# Reading a nanobody interface: a DUF1064 domain-containing protein

The target, a DUF1064 domain-containing protein from Parasutterella: MNKTETAFAAMLETRKRSGEIVDYWFEAVSFKIADNQCRYTPDFLVLLNDMSLVVFEVKGSFRIIADDAKVKCKVFSSKYPLQLYIVAPRPKKVGAGWECLSYTDEQPPINLN

The starting binder, a nanobody (VHH): QVQLQESGGGLVQAGGSLRLSCAASERPIDDYNVGWFRQAPGREREFLAQISVIGYPTKYAESVKDRTTISRDNAKNTVYLEMNNLNADDTGIYFCAAIDIYTPRGEDRFAYWGQGTQVTVSS

Predicted structure:
């Protein structure tokens, strides 16, 4: 777990203790996205209070996402019913918290501030 | 920067249909949400439809949703707008526009615009 992932995990732990989420796991599940051992492991799996699951991919910046990571996330979003969110720290000038995007234009189901 | 060019406009009979194309260049359309808008002379630009990077969800303005379809073909680097049962109120300049999903500018703001294509509906 790198420093950025550790920071996101700390935020998720706060949300778990406040009751905003039920639980979360780091790198707990790997999904097949194509033949020939092509798999995607989201950084976090999160169980929400309505008992649905969502996944988060943590990046240092949206500007430095490798092309193969983009492809894997898009294929995952097309293939599986779990919502995927890509998050990165907001620049300190803008404020604390996390920027968020979704390939399906969904708002994140948790407070990222 | 992605560049967008609309085509497929022209003169259409009332009750007829149109299919507009939004061809992207300089960058793959793969990283962009794309919307269609129109503007009649002297009126404000009107949102029509939007499609997300992976082909869904789609969003439609309530006034046109029953007769409008947006679609994308990333292999052709193109997004399409189909509209049926045209009437005189559909006359205007039709624009496609894009948001780079990795550099968001707000949910209601499209940063990259085509030059537009004229659609004229005759009665």
């Amino acid at each position: 777990m790198n420093k950025t992932e550790t920071a996101f995990a700390a935020m998720l732990e706060t949300r778990k203790r406040s009751g905003e989420i039920v639980d979360y796991w780091f790198e707990a599940v790997s999904f097949k996205i194509a033949d020939n051992q092509c798999r995607y492991t989201p950084d976090f799996l999160v169980l929400l209070n309505d008992m649905s699951l969502v996944v988060f991919e943590v990046k240092g910046s949206f500007r430095i996402i490798a092309d193969d990571a983009k492809v894997k996330c898009k294929v995952f979003s097309s293939k599986y019913p779990l919502q995927l969110y890509i998050v990165a720290p907001r620049p300190k000038k803008v404020g604390a918290g996390w920027e968020c995007l979704s390939y399906t234009d969904e708002q994140p189901p948790i407070n990222l501030n | 920067q992605v560049q967008l060019q609309e085509s497929g406009g022209g003169l259409v009979q009332a009750g007829g249909s149109l299919r507009l194309s939004c061809a992207a260049s300089e960058r793959p359309i793969d990283d962009y949400n794309v919307g269609w808008f129109r503007q009649a002379p002297g009126r404000e630009r009107e949102f029509l439809a939007q499609i997300s990077v992976i082909g869904y969800p789609t969003k439609y303005a309530e006034s046109v949703k029953d007769r409008t379809t947006i679609s994308r073909d990333n292999a052709k680097n193109t997004v399409y707008l189909e509209m049926n049962n045209l009437n005189a109120d559909d006359t205007g300049i039709y624009f496609c526009a894009a948001i780079d999903i990795y550099t968001p500018r707000g949910e209601d703001r499209f940063a990259y615009w085509g030059q537009g294509t004229q659609v004229t509906v005759s009665s």

The site combined helical residues (K70, K74, S77, S78), strand residues (E99 to L101) and loop residues (F62, I65, Y80, S102 to Q107), offering both charged groups and nonpolar surface.

All structures here were modelled, and every outcome came from comparing computed interfaces, not from experiment. Each candidate was built on the baseline, the best design up to that point. Numbering is sequential along each chain, not an antibody scheme. From here on, target residues are labelled as such and all others are the binder's.

## 1. N33→H and I101→A

The calculation favored N33→H in CDR1 with I101→A in CDR3. N33 had hydrogen-bonded to target D105; the histidine ring lay against both D105 and Y103 of the target, and Q50 picked up a hydrogen bond to that aspartate. Shortening I101 gave up its contact with target Y103. The ring may have compensated, though neither edit was tested alone. This candidate became the baseline.

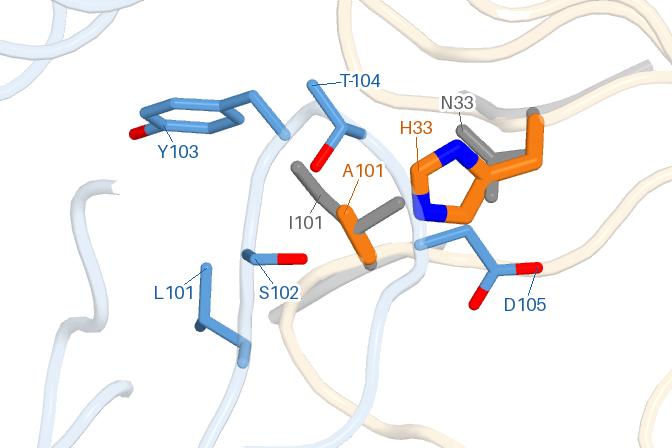
N33→H and I101→A beside target L101 to D105, with old side chains gray, new ones orange and target residues blue. These views use one predicted model apiece and draw its polar contacts as dashes; some don't hold up in repeat predictions, and the text doesn't count them.

## 2. H33→N and I54→P

With H33→N in CDR1 and I54→P in CDR2, the candidate was a far poorer predicted binder and could not be placed reliably. I54 had touched target K74, S77, Y103 and T104, spanning helix and loop. Proline is shorter and constrains the backbone, which may have compounded the loss of the histidine ring.

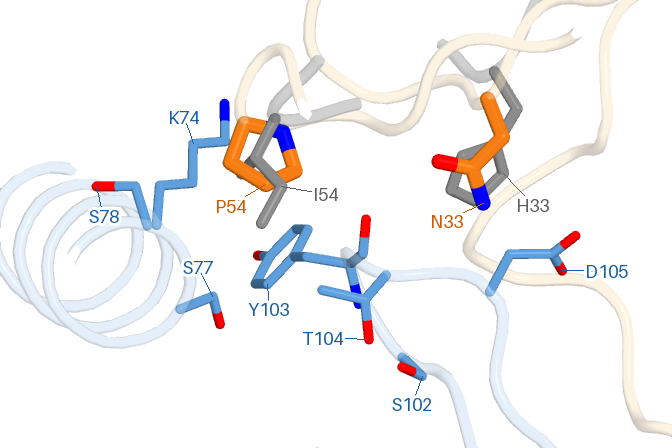
I54→P and H33→N with target K74, S77, S78 and S102 to D105.

## 3. D30→W and R109→H

The predicted effect of D30→W in CDR1 and R109→H in CDR3 was strongly negative. Tryptophan kept the backbone hydrogen bond to target K74 and added contact with target V71. However, the shorter, mostly neutral histidine lost R109's salt bridge to target D105, and V53 lost its backbone bond to target Y103. The added surface apparently could not offset these losses.

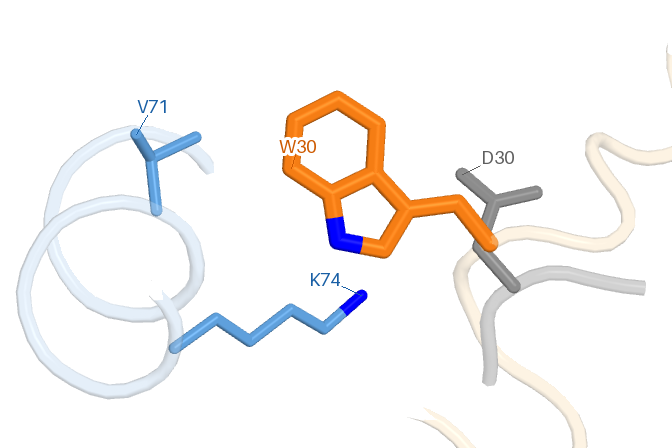
D30→W next to target V71 and K74.

## 4. S52→A and P57→A

Two CDR2 edits, S52→A and P57→A, gave a better predicted binder. Both alanines still touched target T104. The serine's hydrogen bond to the backbone of target Y103 disappeared, as did D30's to target K74. In exchange, I54 formed a backbone bond with target Y103 and reached target S78, while H33 bonded to the backbone of target S102. Small side chains may have let CDR2 settle closer. The baseline now carried these alanines alongside H33 and A101.

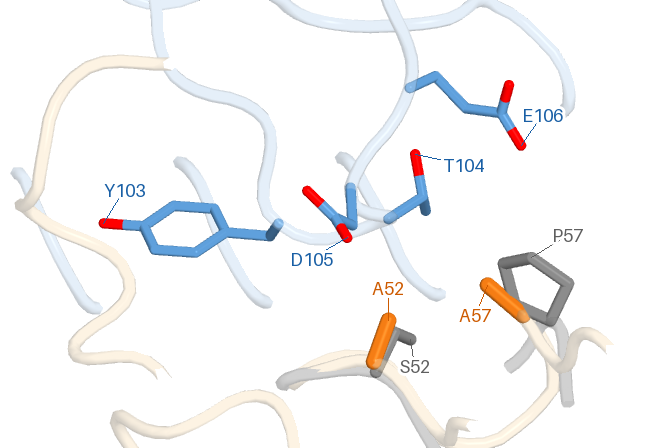
S52→A and P57→A near target Y103 to E106.

## 5. Y56→R and R109→Q

Y56→R in CDR2 with R109→Q in CDR3 was disfavored. Arginine hydrogen-bonded to the backbone of target S77 and S78 but lost the tyrosine's contact with target T104. Neutral glutamine could not replace the salt bridge to target D105, and R105 also lost contacts with that loop.

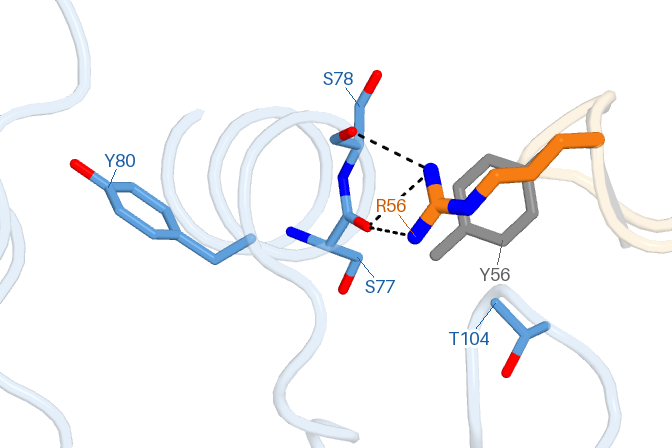
Y56→R among target S77, S78, Y80 and T104.

## 6. Y102→H and R109→T

The CDR3 edits Y102→H and R109→T had a negative predicted effect. Y102 had nestled among target I65, K70, L101 and Y103, hydrogen-bonding to the last. The smaller histidine preserved all of this except the reach to target I65. Threonine gave up the salt bridge to target D105, and R105 lost its backbone bond with target C100, so CDR3 seemed to loosen at several points.

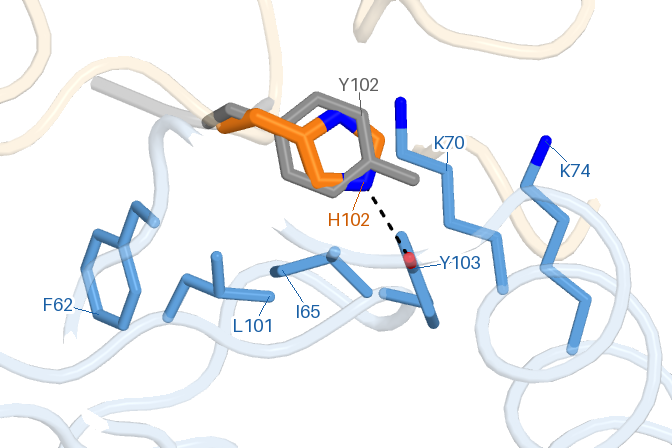
Y102→H with target F62, I65, K70, K74, L101 and Y103.

## 7. Y102→I and R109→N

The calculation strongly disfavored Y102→I with R109→N, both in CDR3. Of the tyrosine's partners, isoleucine retained only target L101, suggesting that a branched nonpolar chain could not substitute for a long, flat ring. The salt bridge to target D105 vanished again, and D108 came near that aspartate, a likely repulsion.

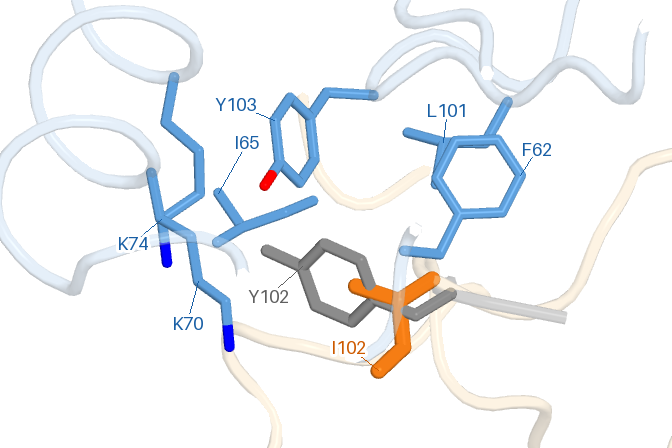
Y102→I with target F62, I65, K70, K74, L101 and Y103.

## 8. D30→S and V53→G

D30→S in CDR1 and V53→G in CDR2 produced a much poorer predicted binder, with no dependable placement on the target. D30 had only grazed target K74, whereas V53 had rested against target K74 and Y103 and shared a backbone bond with the latter. Glycine, flexible and without a side chain, was the likelier cause.

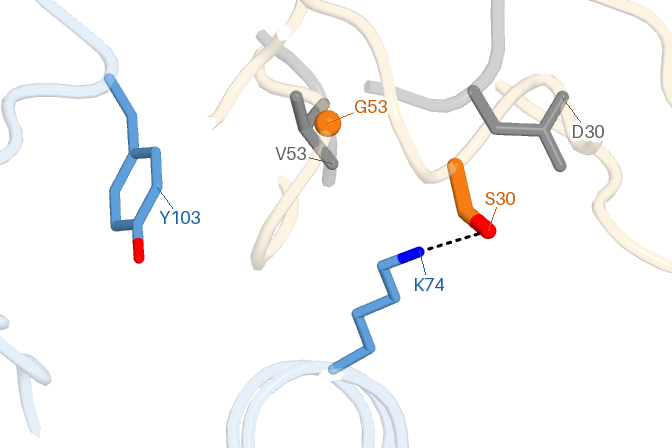
V53→G and D30→S beside target K74 and Y103.

## 9. Y56→W and R105→S

The predicted effect of Y56→W in CDR2 and R105→S in CDR3 was about neutral, and the baseline was retained. Tryptophan still touched target T104 and hydrogen-bonded to the helix backbone, at target S78 instead of S77. Serine lost the arginine's contacts with target D105 to Q107, including a salt bridge, but kept the backbone bond with target C100 and added another hydrogen bond there. Either both edits were tolerated or their effects cancelled.

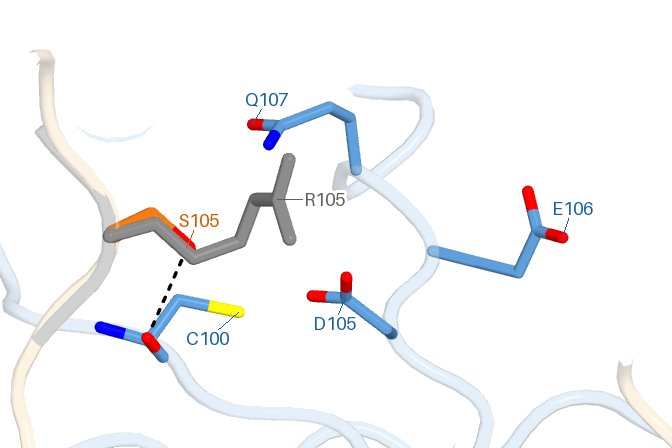
R105→S near target C100, D105, E106 and Q107.

## 10. D31→K and Y102→N

For D31→K in CDR1 with Y102→N in CDR3, the predicted effect was sharply negative, and the model found no convincing arrangement. D31 had formed a salt bridge with target K74, which lysine would be expected to repel. Asparagine also removed the ring that had covered target I65, L101 and Y103. Either change could have been enough.

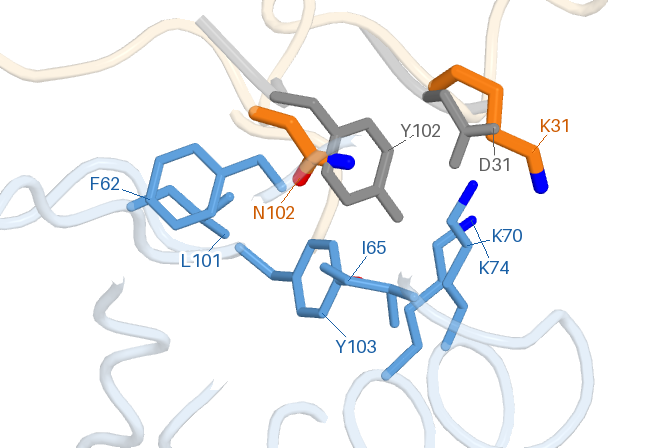
Y102→N and D31→K, laid onto the baseline's pose, with target I65, K70, K74, L101 and Y103.

## 11. D31→E and I54→D

D31→E in CDR1 together with I54→D in CDR2 was heavily disfavored. Glutamate kept a salt bridge, switching from target K74 to K70. Aspartate held on to target Y103 but lost the isoleucine's contacts with target K74, S77, S78 and T104, and V53's backbone bond went too. Placing a charge in this closely packed spot probably cost more than lengthening the acid.

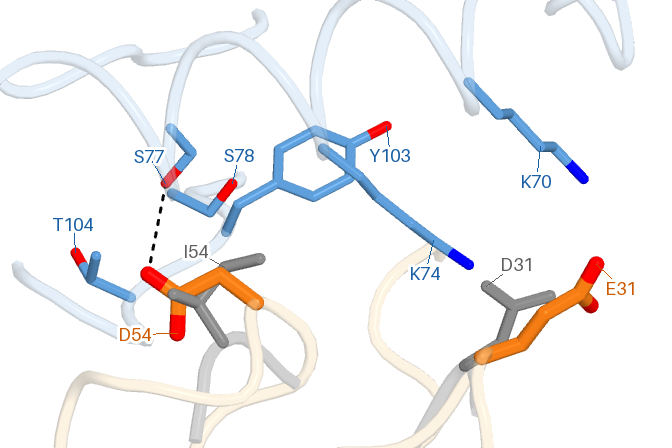
I54→D and D31→E with target K70, K74, S77, S78, Y103 and T104.

## 12. A52→T and Y56→F

The CDR2 pair A52→T and Y56→F made a far poorer predicted binder. Threonine hydrogen-bonded to the backbone of target Y103, but V53 and I54 both lost their backbone bonds to it, perhaps because the branched side chain held CDR2 away. Phenylalanine, lacking a hydroxyl, lost the bond to target S77 and also parted from target T104.

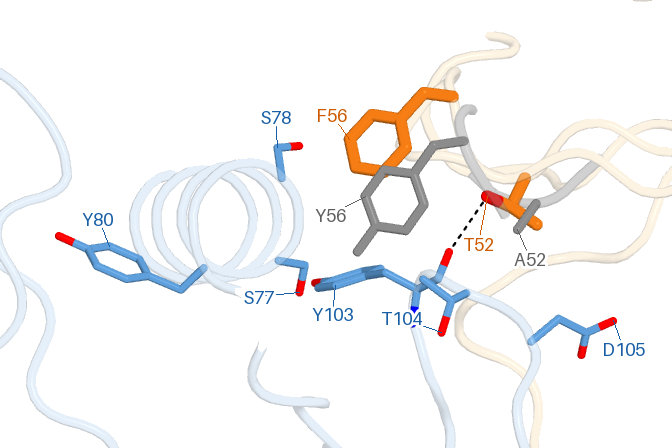
Y56→F and A52→T near target S77, S78, Y80 and Y103 to D105.

## 13. H33→N and V53→G

Combining H33→N in CDR1 with V53→G in CDR2 was strongly disfavored by the calculation. Both positions had lain against target Y103, and neither now kept a lasting contact. The binder moved, forming salt bridges from R27 to target D67 and from D30 to target K74, which apparently did not replace the hold on the target loop.

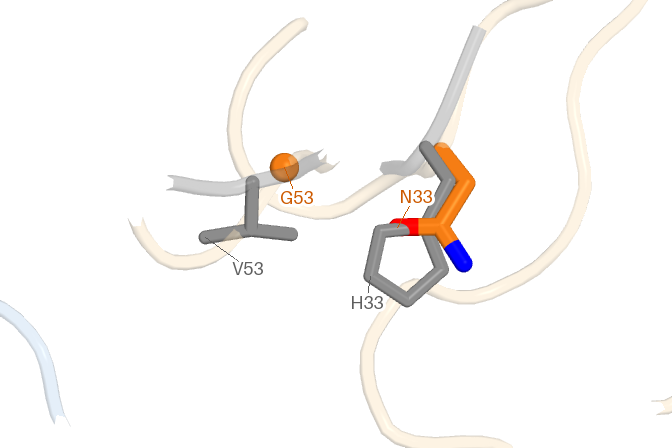
H33→N and V53→G, with the baseline laid onto the candidate's pose and no target residue near enough to draw.

## 14. Q50→R and A52→I

Q50→R and A52→I, both in CDR2, had a large negative predicted effect and left the binder's position uncertain. Q50 had hydrogen-bonded to target D105, and A52 had sat against target T104. Although arginine could in principle pair with the aspartate, two larger side chains may have overcrowded this region.

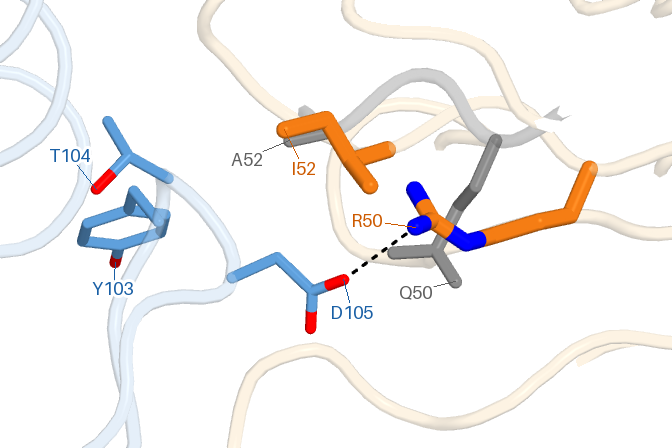
A52→I and Q50→R beside target Y103, T104 and D105.

## 15. I54→K and Y102→F

The candidate carrying I54→K in CDR2 and Y102→F in CDR3 was a much poorer predicted binder. Phenylalanine kept the tyrosine's packing, losing only its hydrogen bond to target Y103. Lysine abandoned all of the isoleucine's contacts and bonded to target Q83 as the binder repositioned, while H33 and Q50 left target D105. As in candidate 11, a charge at position 54 was the more plausible cause.

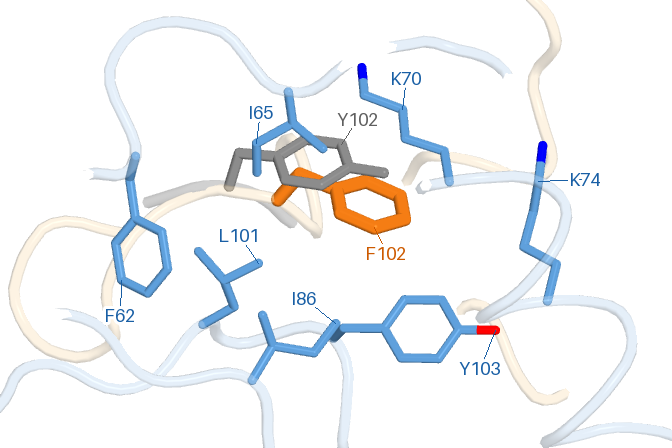
Y102→F with target F62, I65, K70, K74, I86, L101 and Y103.

## 16. Y56→L and P104→H

The calculation weighed heavily against Y56→L in CDR2 with P104→H in CDR3. Leucine maintained none of the tyrosine's contacts with target S77, S78 and T104, and histidine lost the proline's fit against target F62 and E99. The binder adopted a different orientation, and R105 lost its backbone bond with target C100. Which edit drove the movement was unclear.

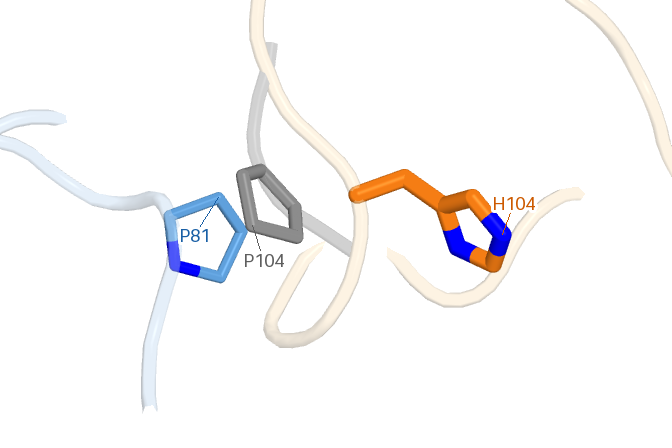
P104→H near target P81, with the baseline laid onto the candidate's pose.

## What the predictions favor

Candidate 4 was the best overall, carrying N33→H, S52→A, P57→A and I101→A. It was a far better predicted binder than the start, with a confidently modelled interface.

Its sequence: QVQLQESGGGLVQAGGSLRLSCAASERPIDDYHVGWFRQAPGREREFLAQIAVIGYATKYAESVKDRTTISRDNAKNTVYLEMNNLNADDTGIYFCAAIDAYTPRGEDRFAYWGQGTQVTVSS

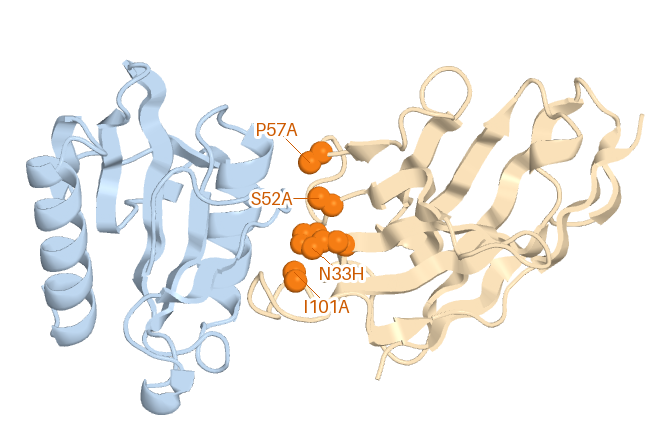
The final complex, with the target pale blue, the binder pale orange and side chains that differ from the start as orange spheres.

Because edits came in pairs, single-position preferences remain inferences. The predictions favored surrounding target Y103 with histidine at 33, nonpolar V53 and I54 with their backbone bonds, and tyrosine at 102, which also covered target I65 and L101. Small alanines at 52 and 57 suited target T104, and alanine was accepted at 101. Position 56 fared best with an aromatic ring able to hydrogen-bond to the target helix, while P104 supplied contact with target F62.

Around this core, the predictions favored an acid at 31 facing target K74, with Q50 and R109 facing target D105. Every candidate lacking R109 was disfavored, whereas R105 appeared more replaceable. The changes to avoid, on these calculations, were charge or proline at 54, glycine at 53, branched bulk at 52, lysine at 31 and loss of the ring at 33, 56 or 102.